# Mutating an antibody Fv against a Methanosarcina nucleotidyltransferase

The target was a nucleotidyltransferase from Methanosarcina, or possibly one domain of it: MSDREAGDYIEDILNAMLDIEEFTAEYSYDRFINDRKTQYAVIRAIEIIGEASKNVPAKIREKYRHIPWRDMATMRDRLIHGYFGVDPIIVWDTIKQDIPPLIPMFRSILAEME

The starting Fv, with VH and VL each numbered sequentially: VH: EVQLVESGGGLVQPGGSLRLSCAASEFTHGLGSMSWVRQAPGKGLEWVSVIYILGVILYADSVKGRFTISRDNSKNTLYLQMNSLRAEDTGVYYCARHRGTPFHYWGQGTLVTVSS VL: DIQMTQSPSSLSASVGDRVTITCQASQDVDMNLNWYQQKPGKAPKLLIFDASKRHTGVPSRFSASGSGTDFTFTISSLQPEDIATYYCHQTYFPPLTFGQGTRLEIK

The predicted pose of the binder on its target:
Amino acid sequence: MSDREAGDYIEDILNAMLDIEEFTAEYSYDRFINDRKTQYAVIRAIEIIGEASKNVPAKIREKYRHIPWRDMATMRDRLIHGYFGVDPIIVWDTIKQDIPPLIPMFRSILAEME
Amino acid sequence: EVQLVESGGGLVQPGGSLRLSCAASEFTHGLGSMSWVRQAPGKGLEWVSVIYILGVILYADSVKGRFTISRDNSKNTLYLQMNSLRAEDTGVYYCARHRGTPFHYWGQGTLVTVSS
Amino acid sequence: DIQMTQSPSSLSASVGDRVTITCQASQDVDMNLNWYQQKPGKAPKLLIFDASKRHTGVPSRFSASGSGTDFTFTISSLQPEDIATYYCHQTYFPPLTFGQGTRLEIK
Repeated sequence: MSDREAGDYIEDILNAMLDIEEFTAEYSYDRFINDRKTQYAVIRAIEIIGEASKNVPAKIREKYRHIPWRDMATMRDRLIHGYFGVDPIIVWDTIKQDIPPLIPMFRSILAEME
Repeated sequence: EVQLVESGGGLVQPGGSLRLSCAASEFTHGLGSMSWVRQAPGKGLEWVSVIYILGVILYADSVKGRFTISRDNSKNTLYLQMNSLRAEDTGVYYCARHRGTPFHYWGQGTLVTVSS
Repeated sequence: DIQMTQSPSSLSASVGDRVTITCQASQDVDMNLNWYQQKPGKAPKLLIFDASKRHTGVPSRFSASGSGTDFTFTISSLQPEDIATYYCHQTYFPPLTFGQGTRLEIK
């Protein structure tokens, strides 16, 4: 698989993470749990991250071992349960704790792939 | 009710290694963010490391490169592998579980003493 | 790194007194400021989260306020069981730093 094709998946992941930050900008937890539209948008971004992560080649995953590739690839199944079973605090903690540090990591990966 | 129990502390010489464990008794598996916090004798709390829900890991600069945080969700257990230990690493080590951003649950701590 | 400075480092007060502890962050942490109580020989215990919200079971004499860089923790009427060290803690951005602590004693 060419580095260009892997770069598309890396960029998809990065853009979805940036979308999550934009969608939840200036939100409190209380506002988030009362905004179903924003929750659905965040859930969709989570699905994009998970699907794109599944497609990142092993060569790239081995080069960037500090990225939690497996957990990212399975994040939809772990964070979203059924079509009603979303636990908002778990989704909230993920988007406010895990996602922000990942953004500069993915910017760096994309820059190195040229 | 969540209970956290640390173990693995003890006396070790400088340059040595220890592995700390933090066992959760219930409801802390899989989806929780966990931290290690230490406290030198008579001193304040110092955050050491975190592993977040997706597995993003961060360390305090004072331990980066020497300590490794990990977890086994199937056993509801958090670990801290401490290598190249120094006298300034001496203290009580607590594990803590986040919910939201505050540390809601704390273990009782395990004592690590680094001296020759 | 975000530095957290508590004042005072220690204080003595009488039962029934109003006690105030301040915490200053070196950078804006919004509402991501927590307060913990640690009694001698024990693990820390969460009292206040999100700058002002009392954790479940925390007596109403404990309160806190602030946002951004300046935070205040208050005990409205000091009780003998409140002997402890109190810590502020920012959870805005790693490293998740604590204040140096305030040791509270009863006269």

The structures here were predicted and every binding outcome was inferred from them, with nothing measured.

Trial 1. VH I53R made predicted affinity fall sharply from that of the starting Fv, the first working design. In CDR-H2, I53 had rested against target I90 while its backbone hydrogen-bonded to target R78 and D98. The variant could not be placed reliably, perhaps because a long, charged side chain suited this nonpolar contact poorly.

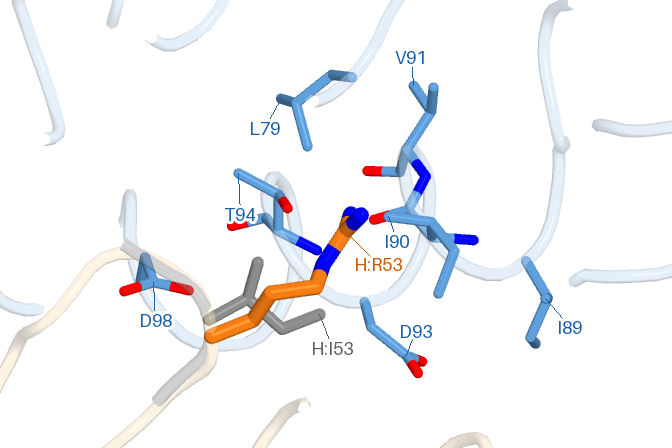
VH I53R laid onto the working design's pose, with the old side chain in gray, the new one in orange, and target residues including I90, T94 and D98 in blue. Each close-up shows one of several predicted models, with close polar atoms joined by dashes; only those that persist from model to model count as bonds in the text.

Trial 2. With VH Y52L, the Fv was expected to be a much weaker binder. This CDR-H2 tyrosine had lain against target Q97 and D98, and leucine may have been too small to replace its broad ring. No dependable binding mode emerged.

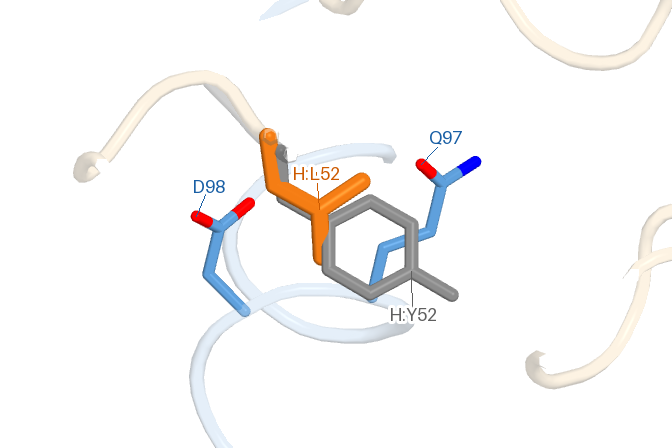
VH Y52L beside target Q97 and D98.

Trial 3. VH Y52E greatly decreased predicted affinity. The complex was too uncertain to show new contacts, but glutamate removed the aromatic surface and would have brought a negative charge near target D98, a plausible source of repulsion.

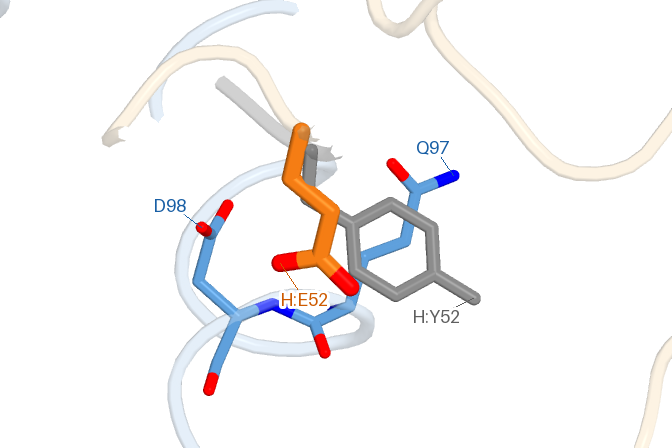
VH Y52E laid onto the working design's pose, near target Q97 and D98.

Trial 4. After VH L54I, predicted affinity fell steeply. L54, also in CDR-H2, had nestled against target M75, T94 and D98, with a backbone hydrogen bond to D98. Isoleucine is similarly hydrophobic but branches closer to the backbone, so the loss of a reliable pose suggested that shape mattered here.

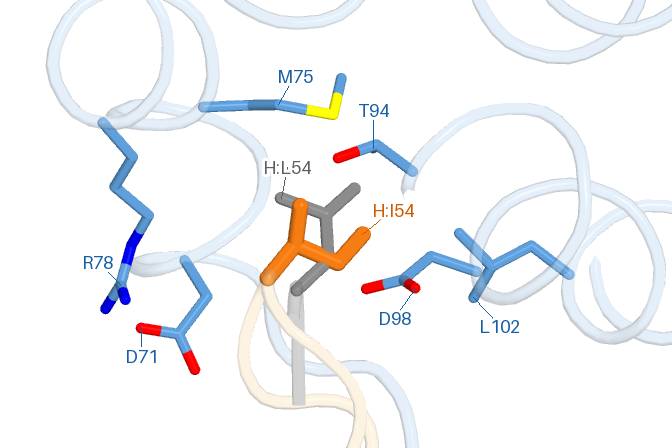
VH L54I among target M75, T94, D98 and L102.

Trial 5. VH Y52R brought a large decrease in predicted affinity. Arginine might in principle have paired with target D98, yet no convincing complex formed. As leucine and glutamate had also fared poorly, the tyrosine's fit against target Q97 and D98 seemed more important than charge.

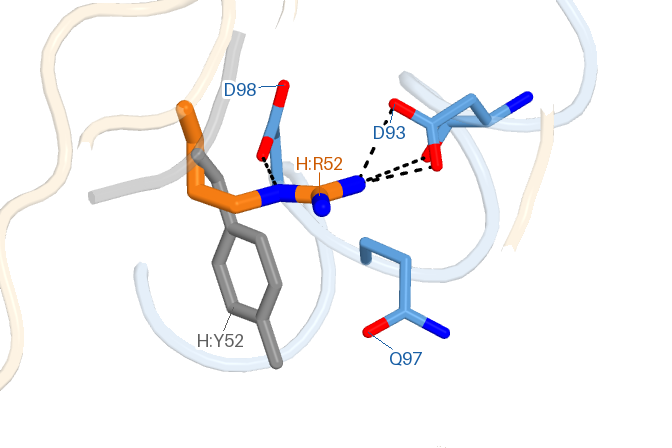
VH Y52R near target D93, Q97 and D98.

Trial 6. The VH I53Q variant was expected to be a far weaker binder. Its position on the target was unresolved. Glutamine is neutral, so charge alone could not explain both losses at this site; a likelier shared cause was removing isoleucine's compact hydrophobic contact with target I90.

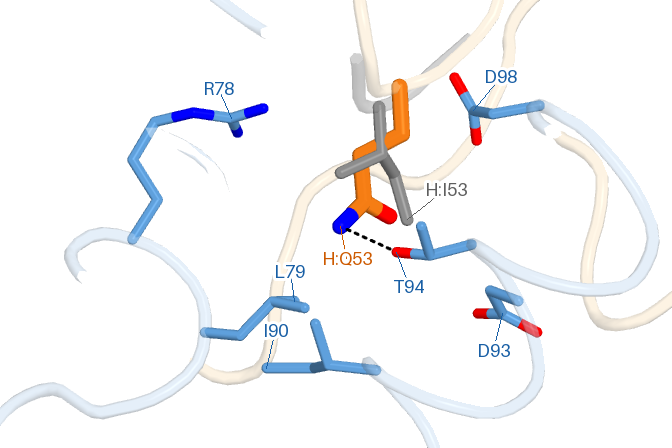
VH I53Q with target R78, I90 and D98.

Trial 7. VH I53Y and VH G55W were made together, and predicted affinity fell heavily. I53 had contacted target I90, while G55 in the same loop had only grazed target P68, D71 and D98. Two large rings may have crowded the loop, but there was no trustworthy pose, and their effects could not be separated.

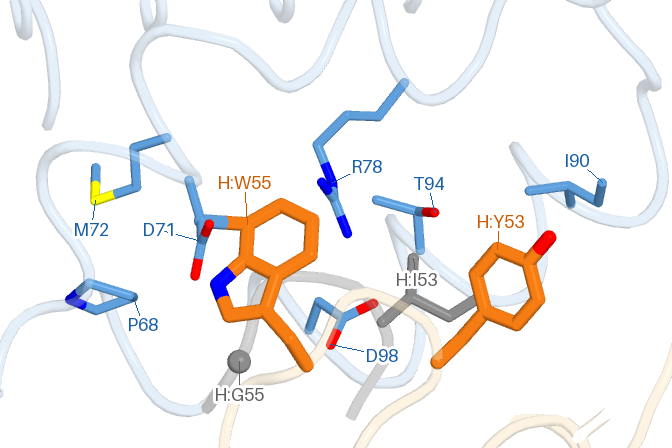
VH I53Y and G55W amid target P68, D71, R78, I90 and D98.

Trial 8. With VH G55S, predicted affinity rose. Where glycine had hardly reached the target, serine made a hydrogen bond to target D71, a natural partner for a small hydroxyl group. VH V56 also gained contact with target P68, VH L58 with target P101, and VL F93 with target P100, suggesting a closer overall fit. The mutation entered the working design.

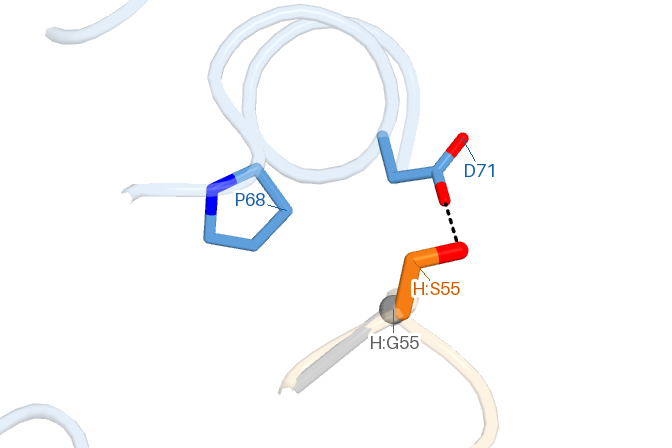
VH G55S next to target P68 and D71.

Trial 9. Combining VH G30D with VH R99Y increased predicted affinity. In CDR-H1, G30 had lacked a steady partner, whereas aspartate formed a salt bridge with target R78. In CDR-H3, R99 had leaned on target I89; tyrosine covered both I89 and I90 and hydrogen-bonded to target D87, apparently matching a nonpolar patch with a polar rim. VH G100 lost its backbone hydrogen bond to target Q97. Neither mutation could be credited alone, and both were carried forward.

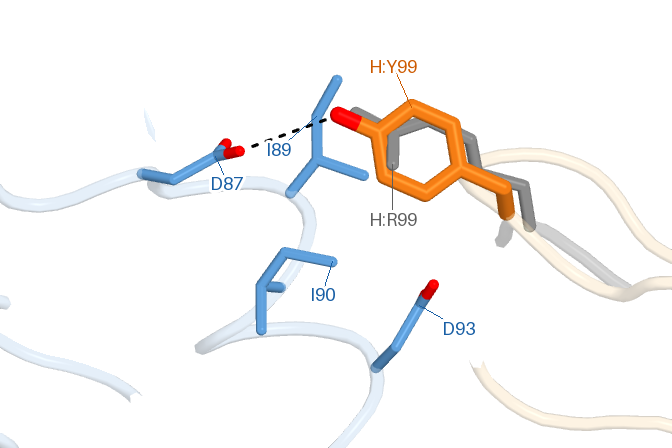
VH R99Y with target D87, I89, I90 and D93.

Trial 10. VH S33Q plus VH Y52L made predicted affinity fall far below that of the updated working design. In CDR-H1, S33 had hydrogen-bonded to target Q97, which glutamine merely rested against. L52 still touched target Q97 and D98, as tyrosine had, but VH Y99 lost contact with target I89. The missing hydrogen bond probably contributed, though this trial alone could not divide the blame.

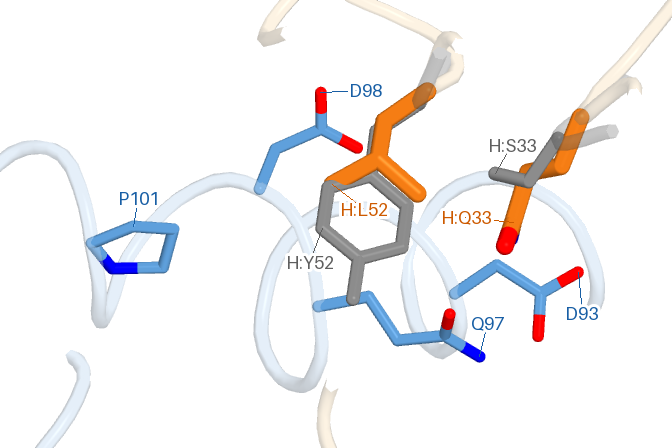
VH S33Q and Y52L near target D93, Q97, D98 and P101.

Trial 11. Pairing VH Y52L with VL T91N left predicted affinity about unchanged. Leucine preserved the contacts with target Q97 and D98, and VH H98 gained one with target Q97. In CDR-L3, neither T91 nor N91 touched the target consistently. The pair was not adopted.

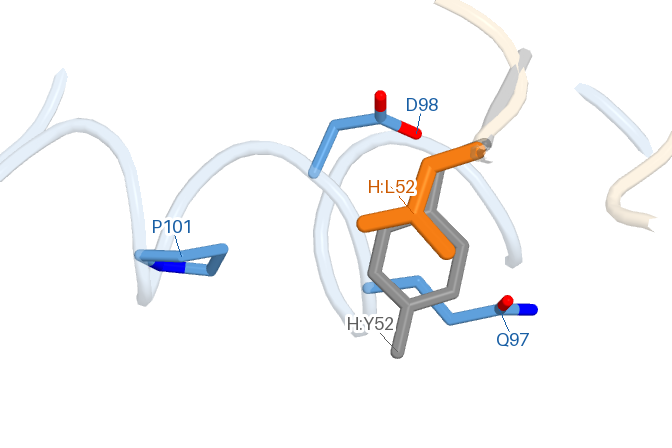
VH Y52L facing target Q97, D98 and P101.

Trial 12. VH Y52L alone, now on the current working design, decreased predicted affinity. Leucine again met target Q97 and D98, but the salt bridge from VH D30 to target R78 disappeared, as did the hydrogen bond from VH S33 to target Q97. Tyrosine may therefore have helped position its neighbors. Comparison with trial 11 implied that VL T91N had offset the cost, although no direct target contact explained how.

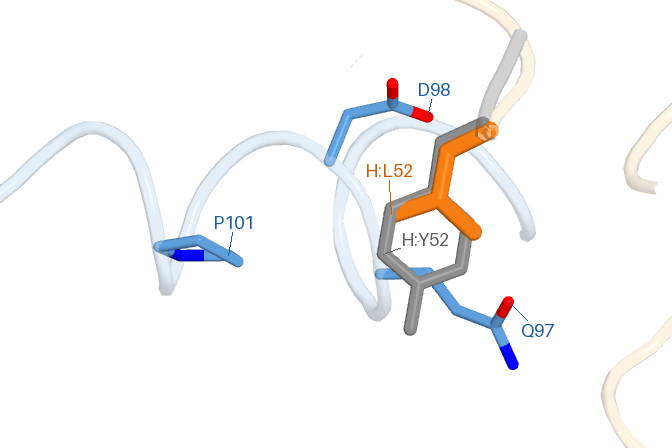
VH Y52L with target Q97, D98 and P101.

Trial 13. The Fv carrying VH Y52L and VL L96W was expected to be a weaker binder. In CDR-L3, tryptophan reached target Q97 where L96 had made no steady contact, and VH L52 still touched target Q97 and D98. However, VH S33 lost its hydrogen bond to target Q97, and VH V56 and L58 parted from target P68 and P101, respectively. The added contact apparently did not repay these losses.

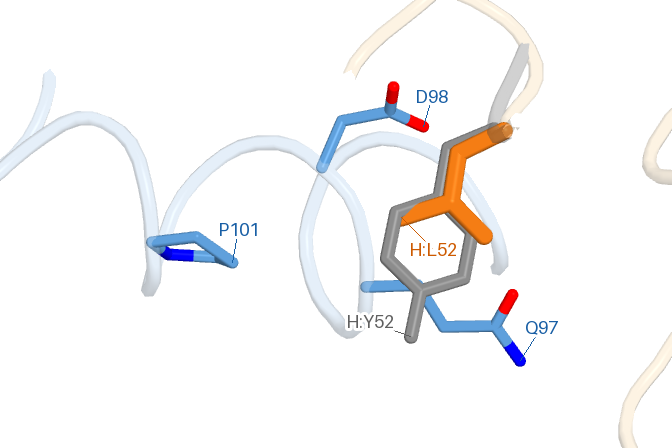
VH Y52L alongside target Q97, D98 and P101.

Trial 14. With VH S33Q and VH V56I, predicted affinity decreased sharply. S33 had bonded to target Q97, and V56 in CDR-H2 had sat among target P68, D98, P101 and L102. Both mutations added bulk, but no reliable complex was found, and the effect of isoleucine itself remained unknown.

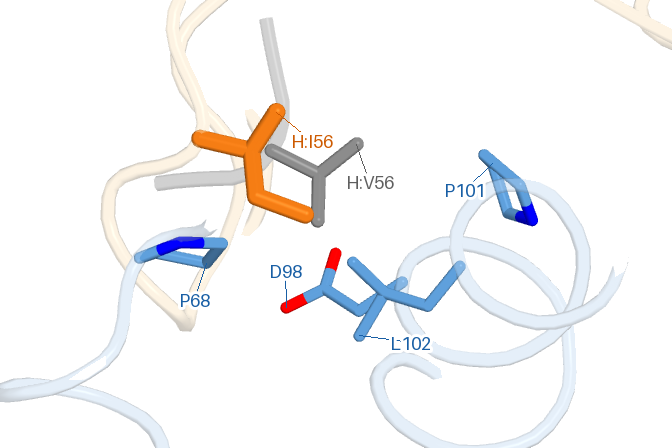
VH V56I among target P68, D98, P101 and L102.

Trial 15. VH S33Q by itself caused a steep fall in predicted affinity. The Fv had no well-defined placement, possibly because glutamine was too long for the space where serine bonded to target Q97. This mutation alone could thus have accounted for the large losses in trials 10 and 14.

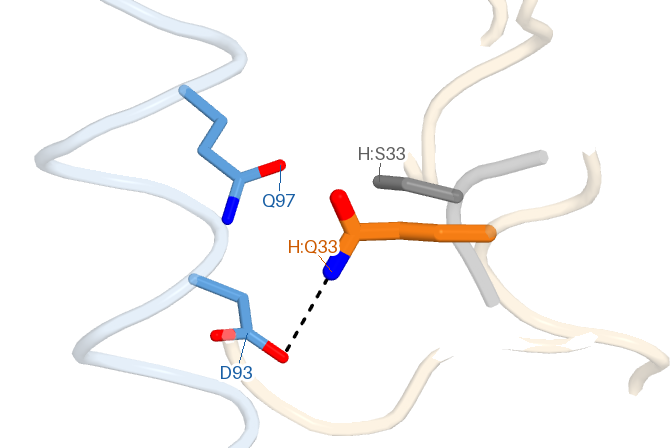
VH S33Q beside target D93 and Q97.

Trial 16. After VH S55P, predicted affinity held roughly steady. Proline lay against target D71 in place of serine's hydrogen bond, and backbone hydrogen bonds appeared from VH L54 to target R78 and from VH V56 to target D98. VH D30 lost its salt bridge and VH V56 its contact with target P68, while VH R71 was no longer close to the like-charged target R78. Gains and losses seemed to cancel, and serine was retained.

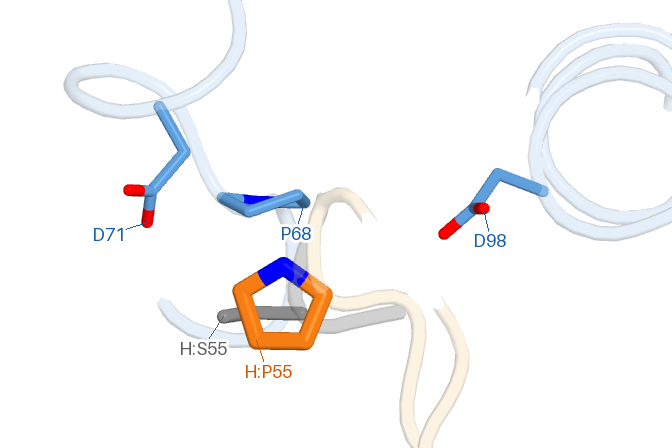
VH S55P near target P68, D71 and D98.

Trial 17. VH S33Q together with VL K53S was expected to give a much weaker binder. The mutations removed the serine that bonded to target Q97 and the CDR-L2 lysine that formed a salt bridge with target D30, and the resulting pose was uncertain. Since S33Q was so damaging alone, this revealed little about the lysine's worth.

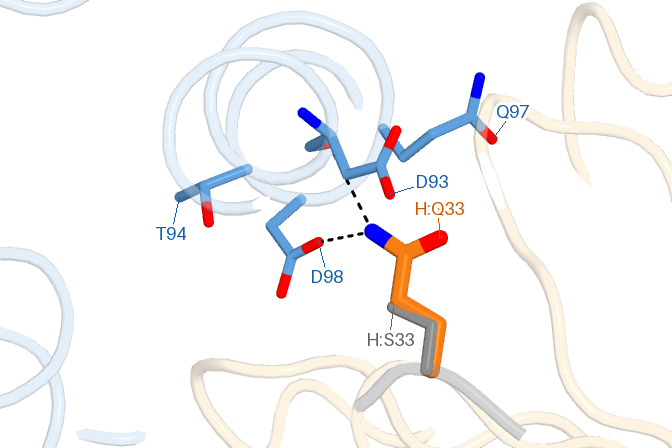
VH S33Q with target D93, T94, Q97 and D98.

The best design was the working design from trial 9, which carried VH G30D, G55S and R99Y and was expected to be a far stronger binder than the starting Fv: VH: EVQLVESGGGLVQPGGSLRLSCAASEFTHDLGSMSWVRQAPGKGLEWVSVIYILSVILYADSVKGRFTISRDNSKNTLYLQMNSLRAEDTGVYYCARHYGTPFHYWGQGTLVTVSS VL: DIQMTQSPSSLSASVGDRVTITCQASQDVDMNLNWYQQKPGKAPKLLIFDASKRHTGVPSRFSASGSGTDFTFTISSLQPEDIATYYCHQTYFPPLTFGQGTRLEIK

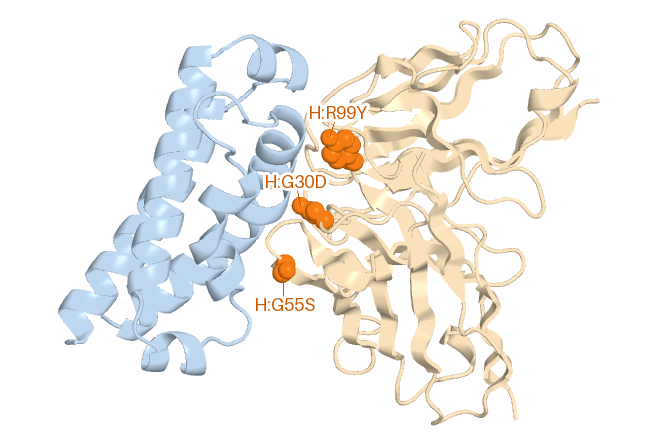
The whole final complex, with the target in pale blue, the binder in pale orange, and the side chains changed from the start as orange spheres.

Overall, the predictions favored an interface centered on CDR-H2, with backbone hydrogen bonds to target R78 and D98. They preferred an aromatic VH Y52 against target Q97 and D98, a compact hydrophobic VH I53 against target I90, and the particular shape of VH L54 against target M75 and T94. VH position 55 suited a small side chain that reached target D71, with serine and proline about equal. VH V56, VH L58 and VL F93 supplied nonpolar contacts around target P101, though their separate contributions were not established.

Around that core, the predictions favored a short hydrogen-bonding VH S33 facing target Q97 and, as a pair, an acidic VH D30 opposite target R78 and an aromatic VH Y99 over target I89 and I90. The salt bridge from VL K53 to target D30 persisted but was never tested alone. The changes to avoid were glutamine at VH 33, either charge at VH 52, long polar side chains at VH 53, isoleucine at VH 54, and large rings at VH 53 and 55 together. Leucine at VH 52 preserved predicted affinity only alongside VL T91N.